Student: The target is a DUF3016 domain-containing protein from Burkholderiales.

Target sequence: MLTLRFTSIALGLCLALAGTARAGSVTVAFAEPPARFSDAGDSFAEEKHNLQSLARHLEALGATLPAEQSLKIELIDVDLAGEMRFTRLSPGRMLRILRGGTDVPRVTLRYTLESNGRVLSSAEETVADLDYAHRGAGVHADSSLYFEKRMLTQWFRSRFASPGRP

Starting minibinder: MTREEAREILRENRPKLVIVEDDGLLILRIRIDGEILEIRAYNPSNEELARIFIEVAEEEGIKLRRRRRR

Predicted starting complex, target first:
Amino acid sequence: MLTLRFTSIALGLCLALAGTARAGSVTVAFAEPPARFSDAGDSFAEEKHNLQSLARHLEALGATLPAEQSLKIELIDVDLAGEMRFTRLSPGRMLRILRGGTDVPRVTLRYTLESNGRVLSSAEETVADLDYAHRGAGVHADSSLYFEKRMLTQWFRSRFASPGRP
Amino acid sequence: MTREEAREILRENRPKLVIVEDDGLLILRIRIDGEILEIRAYNPSNEELARIFIEVAEEEGIKLRRRRRR
Repeated sequence: MLTLRFTSIALGLCLALAGTARAGSVTVAFAEPPARFSDAGDSFAEEKHNLQSLARHLEALGATLPAEQSLKIELIDVDLAGEMRFTRLSPGRMLRILRGGTDVPRVTLRYTLESNGRVLSSAEETVADLDYAHRGAGVHADSSLYFEKRMLTQWFRSRFASPGRP
Repeated sequence: MTREEAREILRENRPKLVIVEDDGLLILRIRIDGEILEIRAYNPSNEELARIFIEVAEEEGIKLRRRRRR
């Protein structure tokens, strides 16, 4: 984790020296073992893929930050939308089922927002979308983590959007 | 799951199926009775299960939609 953060910081500095970057940065880390995520996937391989996908999504939102800002996020827990359940469609094997109600997507994270090296804000939050099943897309969503990414985008905008952004 | 079992399920339920290709991975979403079931093809067992449903749905003329992310 520290090696990855060092690499990310170095790349960010290179971009700033290139003189064309006008966006800030978001860097994402994961809670180190022995922490286990509540529900980040059906297998270790899926969990790794899903966590990396969420991290890339959050890092891409850095394009919306002012150039002087850097946001460091640590994902402490991830609970994907839906839950693993047995179904007659695959006897003896659980499938992920999205039903609405209590199976909402939920992420616990810690962040530090800095501007020109000064800490502007820092908090630990649990982000959830209590009404995820009623807000569009459903089976037609265009990504594997649609509900989680939508939730995180809305959270990000509510916390770090520039004045005049929705 | 056998192809015959998948055929019976698809004929009985007449679900809507959507294939999502995201980040090089295939995900099959099946909507039955207001719930969404996801088969994420991260392993060979799930890949085979998704393939069986997709192939049988095509044979049965059941509506199947593809969604792709770049």

Every structure and outcome here is a computed prediction, with no experiment to confirm it.

In the first step, does the binder replacement L37H compromise recognition of the target?

Tutor: Yes, predicted recognition is severely compromised. L37, in the binder's third strand, rests against target L89 and L95. Disturbing that hydrophobic contact may be costly in this setting, but the variant has no reliable pose to show why. The starting sequence remains the working design.

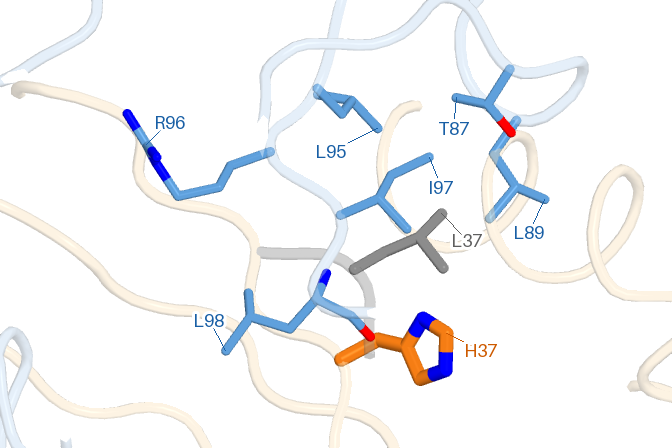
L37H on the earlier pose near target L89 and L95, with the old side chain gray, the new one orange and target residues blue. In every panel, a dashed line is a polar contact in that particular model; the text goes by what most predictions agree on, which may be fewer bonds.

Student: What is the predicted binding consequence of R29Q?

Tutor: Decline. R29, in the binder's second strand, touches target V139 and hydrogen-bonds to the backbone of A141 and S143. Glutamine only grazes A141 and D142, probably because it lacks arginine's reach.

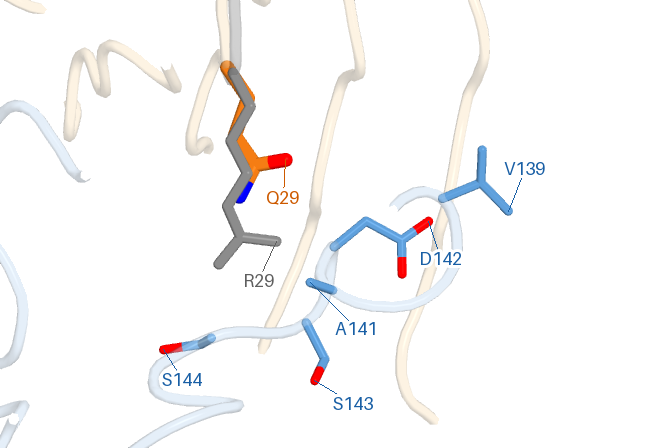
R29Q with target V139, A141, D142 and S143.

Student: How does Y42M+S45E compare with the working design in affinity?

Tutor: It is predicted to outperform it, and becomes the working design. At loop position 42, methionine keeps tyrosine's packing against target E46 and H49 while giving up hydrogen bonds to H49 and N50. In the second helix, E45 bonds to target R93 as serine did, now through backbone. Binder D23 gains hydrogen bonds to target H49 and S53. Neither replacement can take the credit alone.

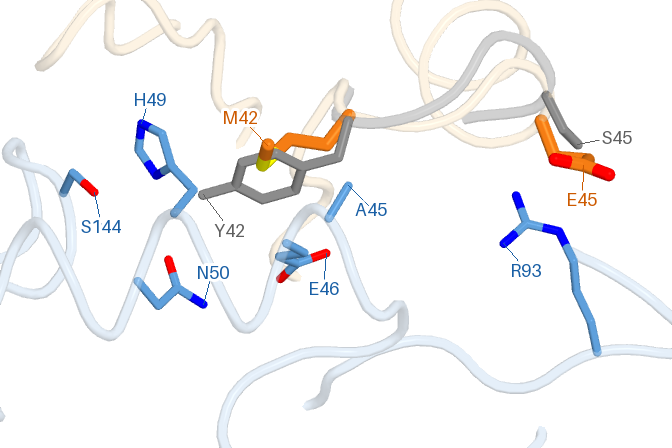
Y42M+S45E with target E46, H49, N50 and R93.

Student: Does I9L+D22G enhance binding?

Tutor: No, it reduces predicted binding. Leucine in the first helix preserves the contact with target L89. D22, in the first strand, lies against target S144 and hydrogen-bonds to its backbone, whereas glycine holds no stable contact. That makes D22G the likelier culprit.

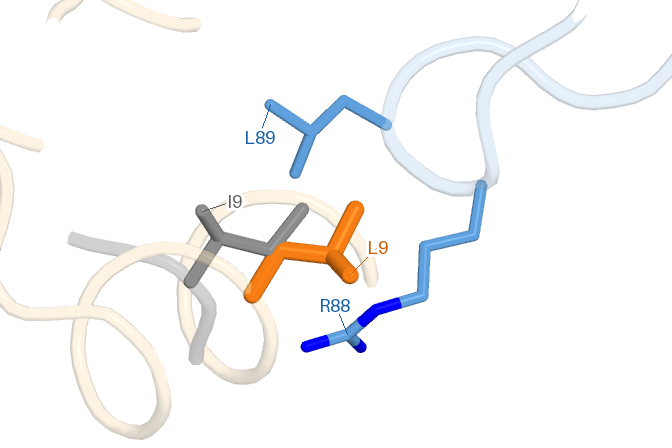
I9L with target R88 and L89.

Student: How does I9L+E35D+R67Q affect the thermodynamic favorability of binding?

Tutor: It goes down in the prediction, and the binder sits differently. Position 9 moves from target L89 to F86 and I97. The shorter D35 loses glutamate's packing on target I97 and R99, and Q67 loses arginine's packing and salt bridge with D142. With the whole pose altered, the blame cannot be assigned.

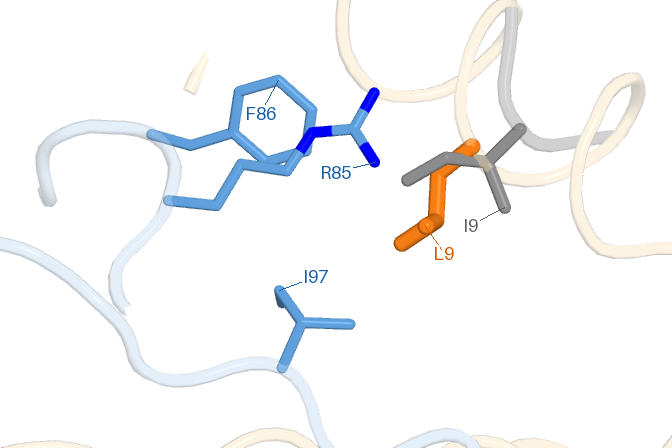
I9L with target R85, F86 and I97, the old binder laid onto the new pose.

Student: Is D22Q+E45Q tolerated without loss of affinity?

Tutor: No, predicted affinity falls. Q22 keeps the bond to the backbone of target S144 but loses the packing, and Q45 scarcely reaches target R93. Binder D23 also lets go of target H49 and S53. Both replacements remove a negative charge, and either could be responsible.

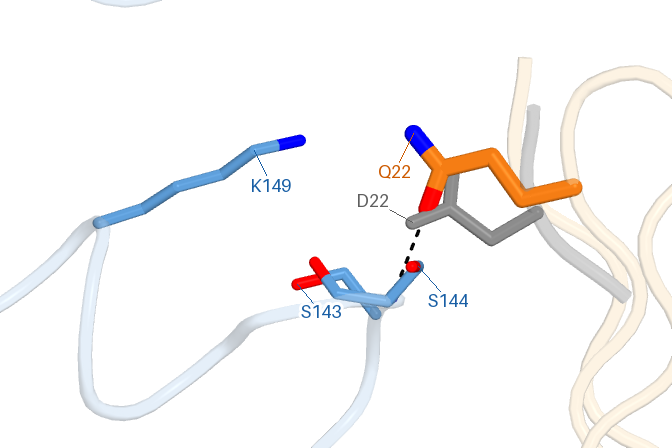
D22Q with target S143, S144 and K149.

Student: Does D23E+E38A compromise recognition?

Tutor: No, predicted recognition is about the same, so the working design stays. At loop position 23, glutamate loses target H49 but keeps S53 and the R56 salt bridge, adding another with K149. A38 still pairs with target R96 backbone to backbone, a bond that needs no long side chain.

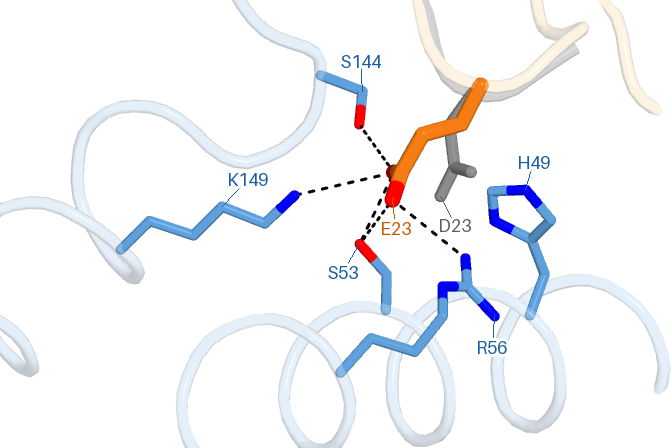
D23E with target H49, S53, R56 and K149.

Student: What verdict describes the expected effect of R29I on binding?

Tutor: Decline. Isoleucine leans on target D142, but its side chain cannot replace arginine's hydrogen bonds to A141 and S143. Binder D22 and D23 lose contacts too. Together with R29Q, this suggests that the target loop favors a long hydrogen-bond donor.

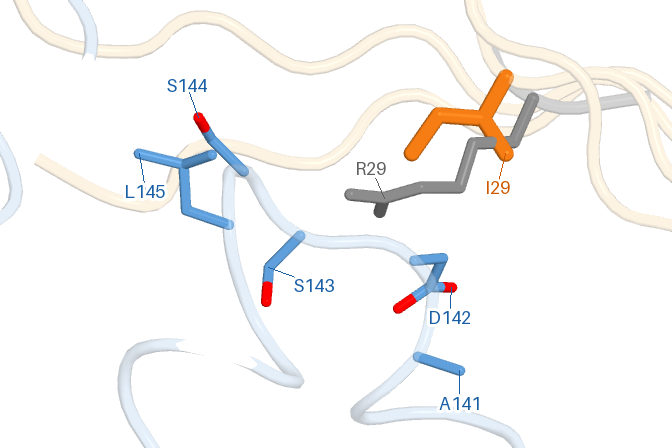
R29I with target A141, D142 and S143.

Student: Where does M1W+D23Y+I32T stand against the working design?

Tutor: Its predicted affinity falls far short, and no dependable pose emerges. Binder M1 and I32 both contact target L89, while D23 engages H49, S53 and R56. Disturbing a hydrophobic patch and removing a salt bridge together may be too much, though the effects cannot be separated.

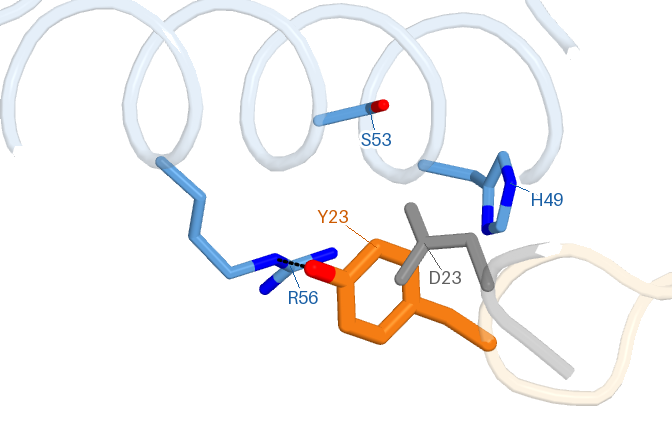
D23Y with target H49, S53 and R56.

Student: Does F53I strengthen binding?

Tutor: No, predicted binding is essentially unaltered. In the binder's second helix, isoleucine settles against target L89, which phenylalanine only brushes, and binder D33 gains a salt bridge with target R88. The extra contacts bring no clear benefit, so F53 stays.

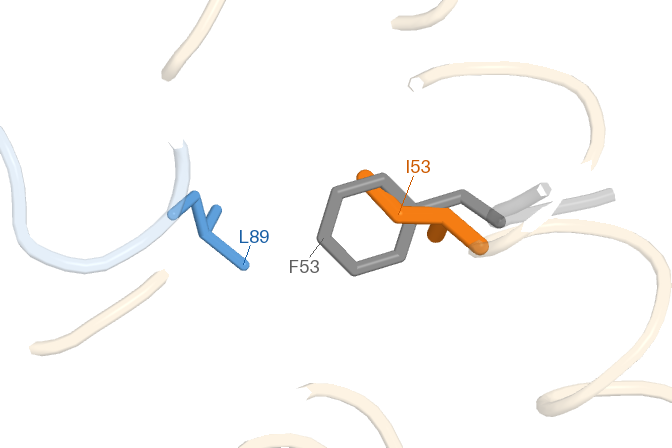
F53I with target L89.

Student: What does R69Y do to the favorability of binding?

Tutor: It lowers it, by the prediction. Near the binder's C-terminus, either side chain rests on target S143, although binder D23 loses its bond to target S53. Arginine's charge may suit the nearby target D142, but the contacts do not clearly explain the drop.

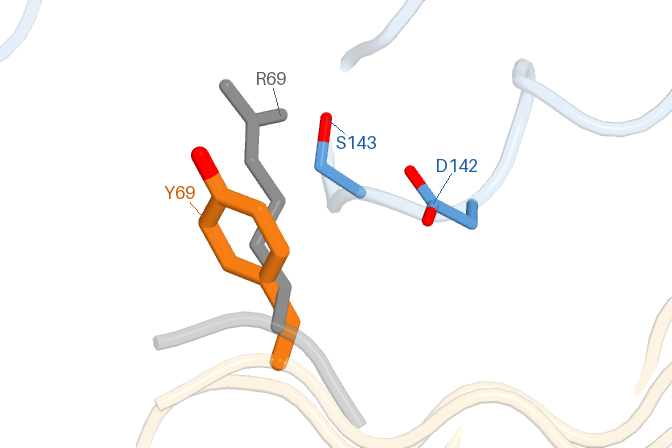
R69Y with target D142 and S143.

Student: Is D22N tolerated?

Tutor: No, predicted affinity is lost. Asparagine is nearly aspartate's size, yet it gives up the hydrogen bond and packing at target S144 and only skims the surface. Every variant that neutralizes position 22 fares worse, and this isolated replacement suggests that the carboxylate itself matters.

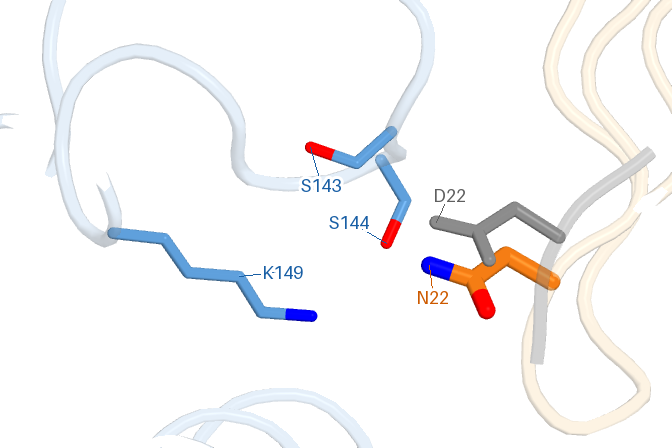
D22N with target S143, S144 and K149.

Student: Does V18I+I27R+R69K compromise recognition?

Tutor: Yes, severely in the prediction, leaving no trustworthy pose. In the working design, V18 has no lasting target contact, while I27 and R69 lie against target S144 and S143. A long, charged residue at strand position 27 may crowd that loop, but it is never tested alone.

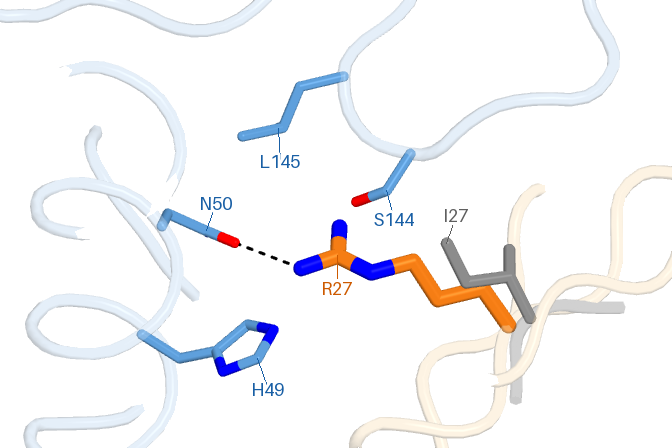
I27R with target H49, N50, S144 and L145.

Student: How is R67Y predicted to affect binding?

Tutor: Improvement, so it joins the working design. In the fourth strand, tyrosine gives up the salt bridge with target D142 but still packs against it, and binder D23 gains a salt bridge with target K149. A broad ring may fit this surface better than a flexible, charged chain.

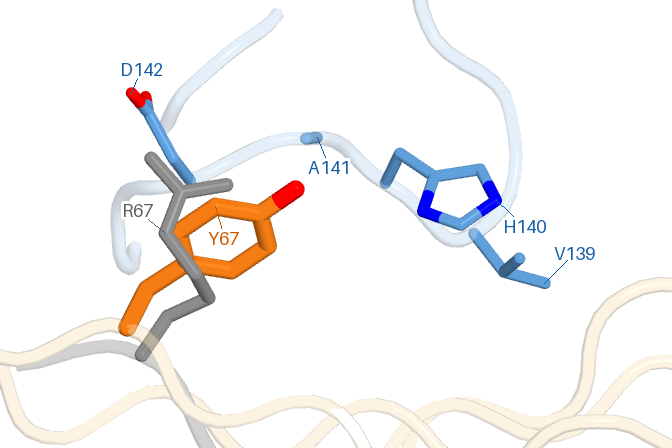
R67Y with target V139, H140, A141 and D142.

Student: How does E12K+K16Q+R40E compare in affinity?

Tutor: It is predicted to match the working design closely, and is not kept. K12 loses the salt bridge with target R88. E40 loses arginine's bonds to target E46 and N50, and puts a like charge near E46. Meanwhile, Q16 hydrogen-bonds to target H140 and binder E45 forms a salt bridge with target R93, so gains may offset losses.

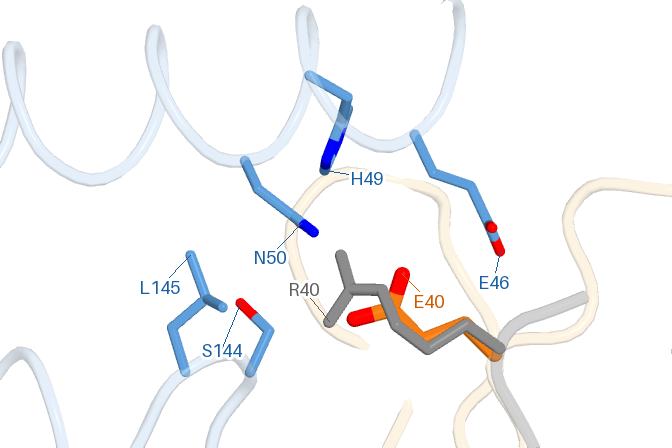
R40E with target E46, H49 and N50.

Student: Does I36P+L37H+N46D enhance binding?

Tutor: Yes, it enhances predicted binding and becomes the working design. P36 keeps the backbone bond with target L98, and its packing moves from G138 and V139 to L98 and R99. H37 retains leucine's contacts with target L89, L95 and I97, adding a hydrogen bond to T87. In the second helix, D46 turns a hydrogen bond with target R93 into a salt bridge. L37H alone fares far worse in the starting design, so its effect seems to depend on the surrounding sequence.

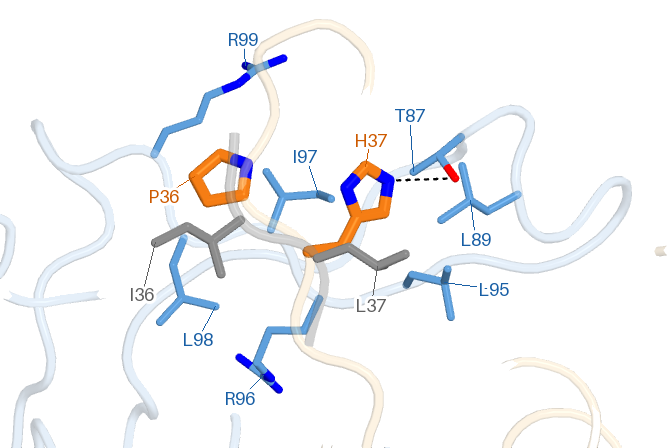
L37H+I36P with target T87, L89, L95, I97, L98 and R99.

Student: How is the favorability of binding affected by I9V+E38D?

Tutor: It drops sharply in the prediction, and the pose shifts. I9 contacts target R88, whereas the smaller valine only grazes L89. The backbone partner of position 38 changes from target R96 to L98, which suggests that the strand pairing slips. Binder V20 and D22 also lose target S143. Either replacement could start the shift.

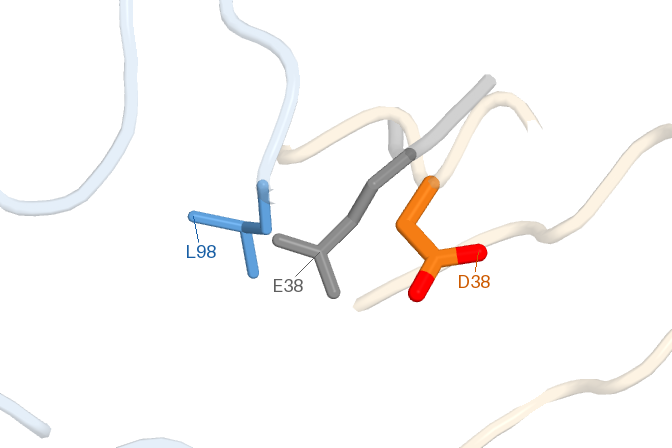
E38D with target L98, the old binder laid onto the new pose.

Student: Is P36V+M42A tolerated without loss of affinity?

Tutor: No, predicted affinity declines. V36 keeps the backbone bond to target L98 but loses R99, and A42 appears too short to reach target E46 and H49. Both remove packing, so both may contribute.

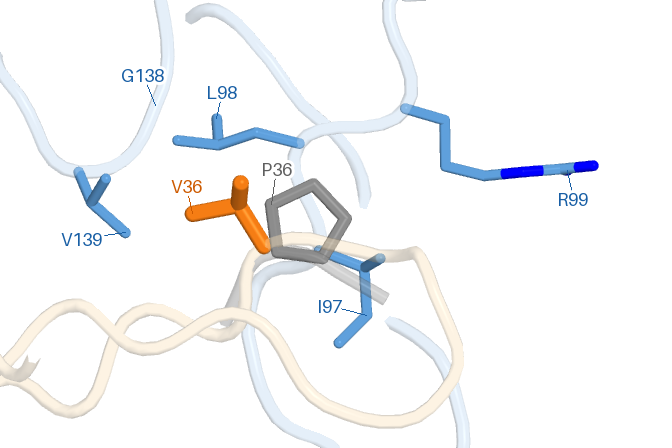
P36V with target I97, L98 and R99.

Student: Which design is best overall?

Tutor: The one carrying Y42M+S45E, R67Y and I36P+L37H+N46D. It is predicted to bind far better than the start, with a confidently modelled interface.

Final sequence: MTREEAREILRENRPKLVIVEDDGLLILRIRIDGEPHEIRAMNPEDEELARIFIEVAEEEGIKLRRYRRR

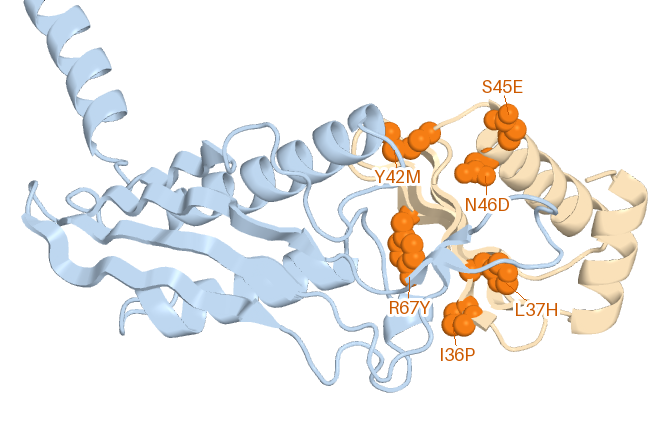
The final complex, with the target pale blue, the binder pale orange and the side chains that differ from the start as orange spheres.

Student: What does this target want from a binder?

Tutor: The predictions favor a strand whose positions 36 and 38 pair with the backbone of target L98 and R96, with hydrophobic residues such as binder I32, L49 and F53 around target L89. Proline at 36 and histidine at 37 do well in combination with aspartate at 46, which faces target R93.

Along the target loop from A141 to S144, they favor arginine at 29, aspartate at 22, tyrosine at 67 and arginine at 69. Position 23 suits an acid facing target R56 and K149, and position 42 a side chain long enough to lie against target E46 and H49.

They argue against neutralizing D22, shortening R29 or introducing H37 on its own. Combinations that put a bulky aromatic at 23, arginine at 27, or valine at 9 with aspartate at 38 are also best avoided, although no single replacement in them can be blamed.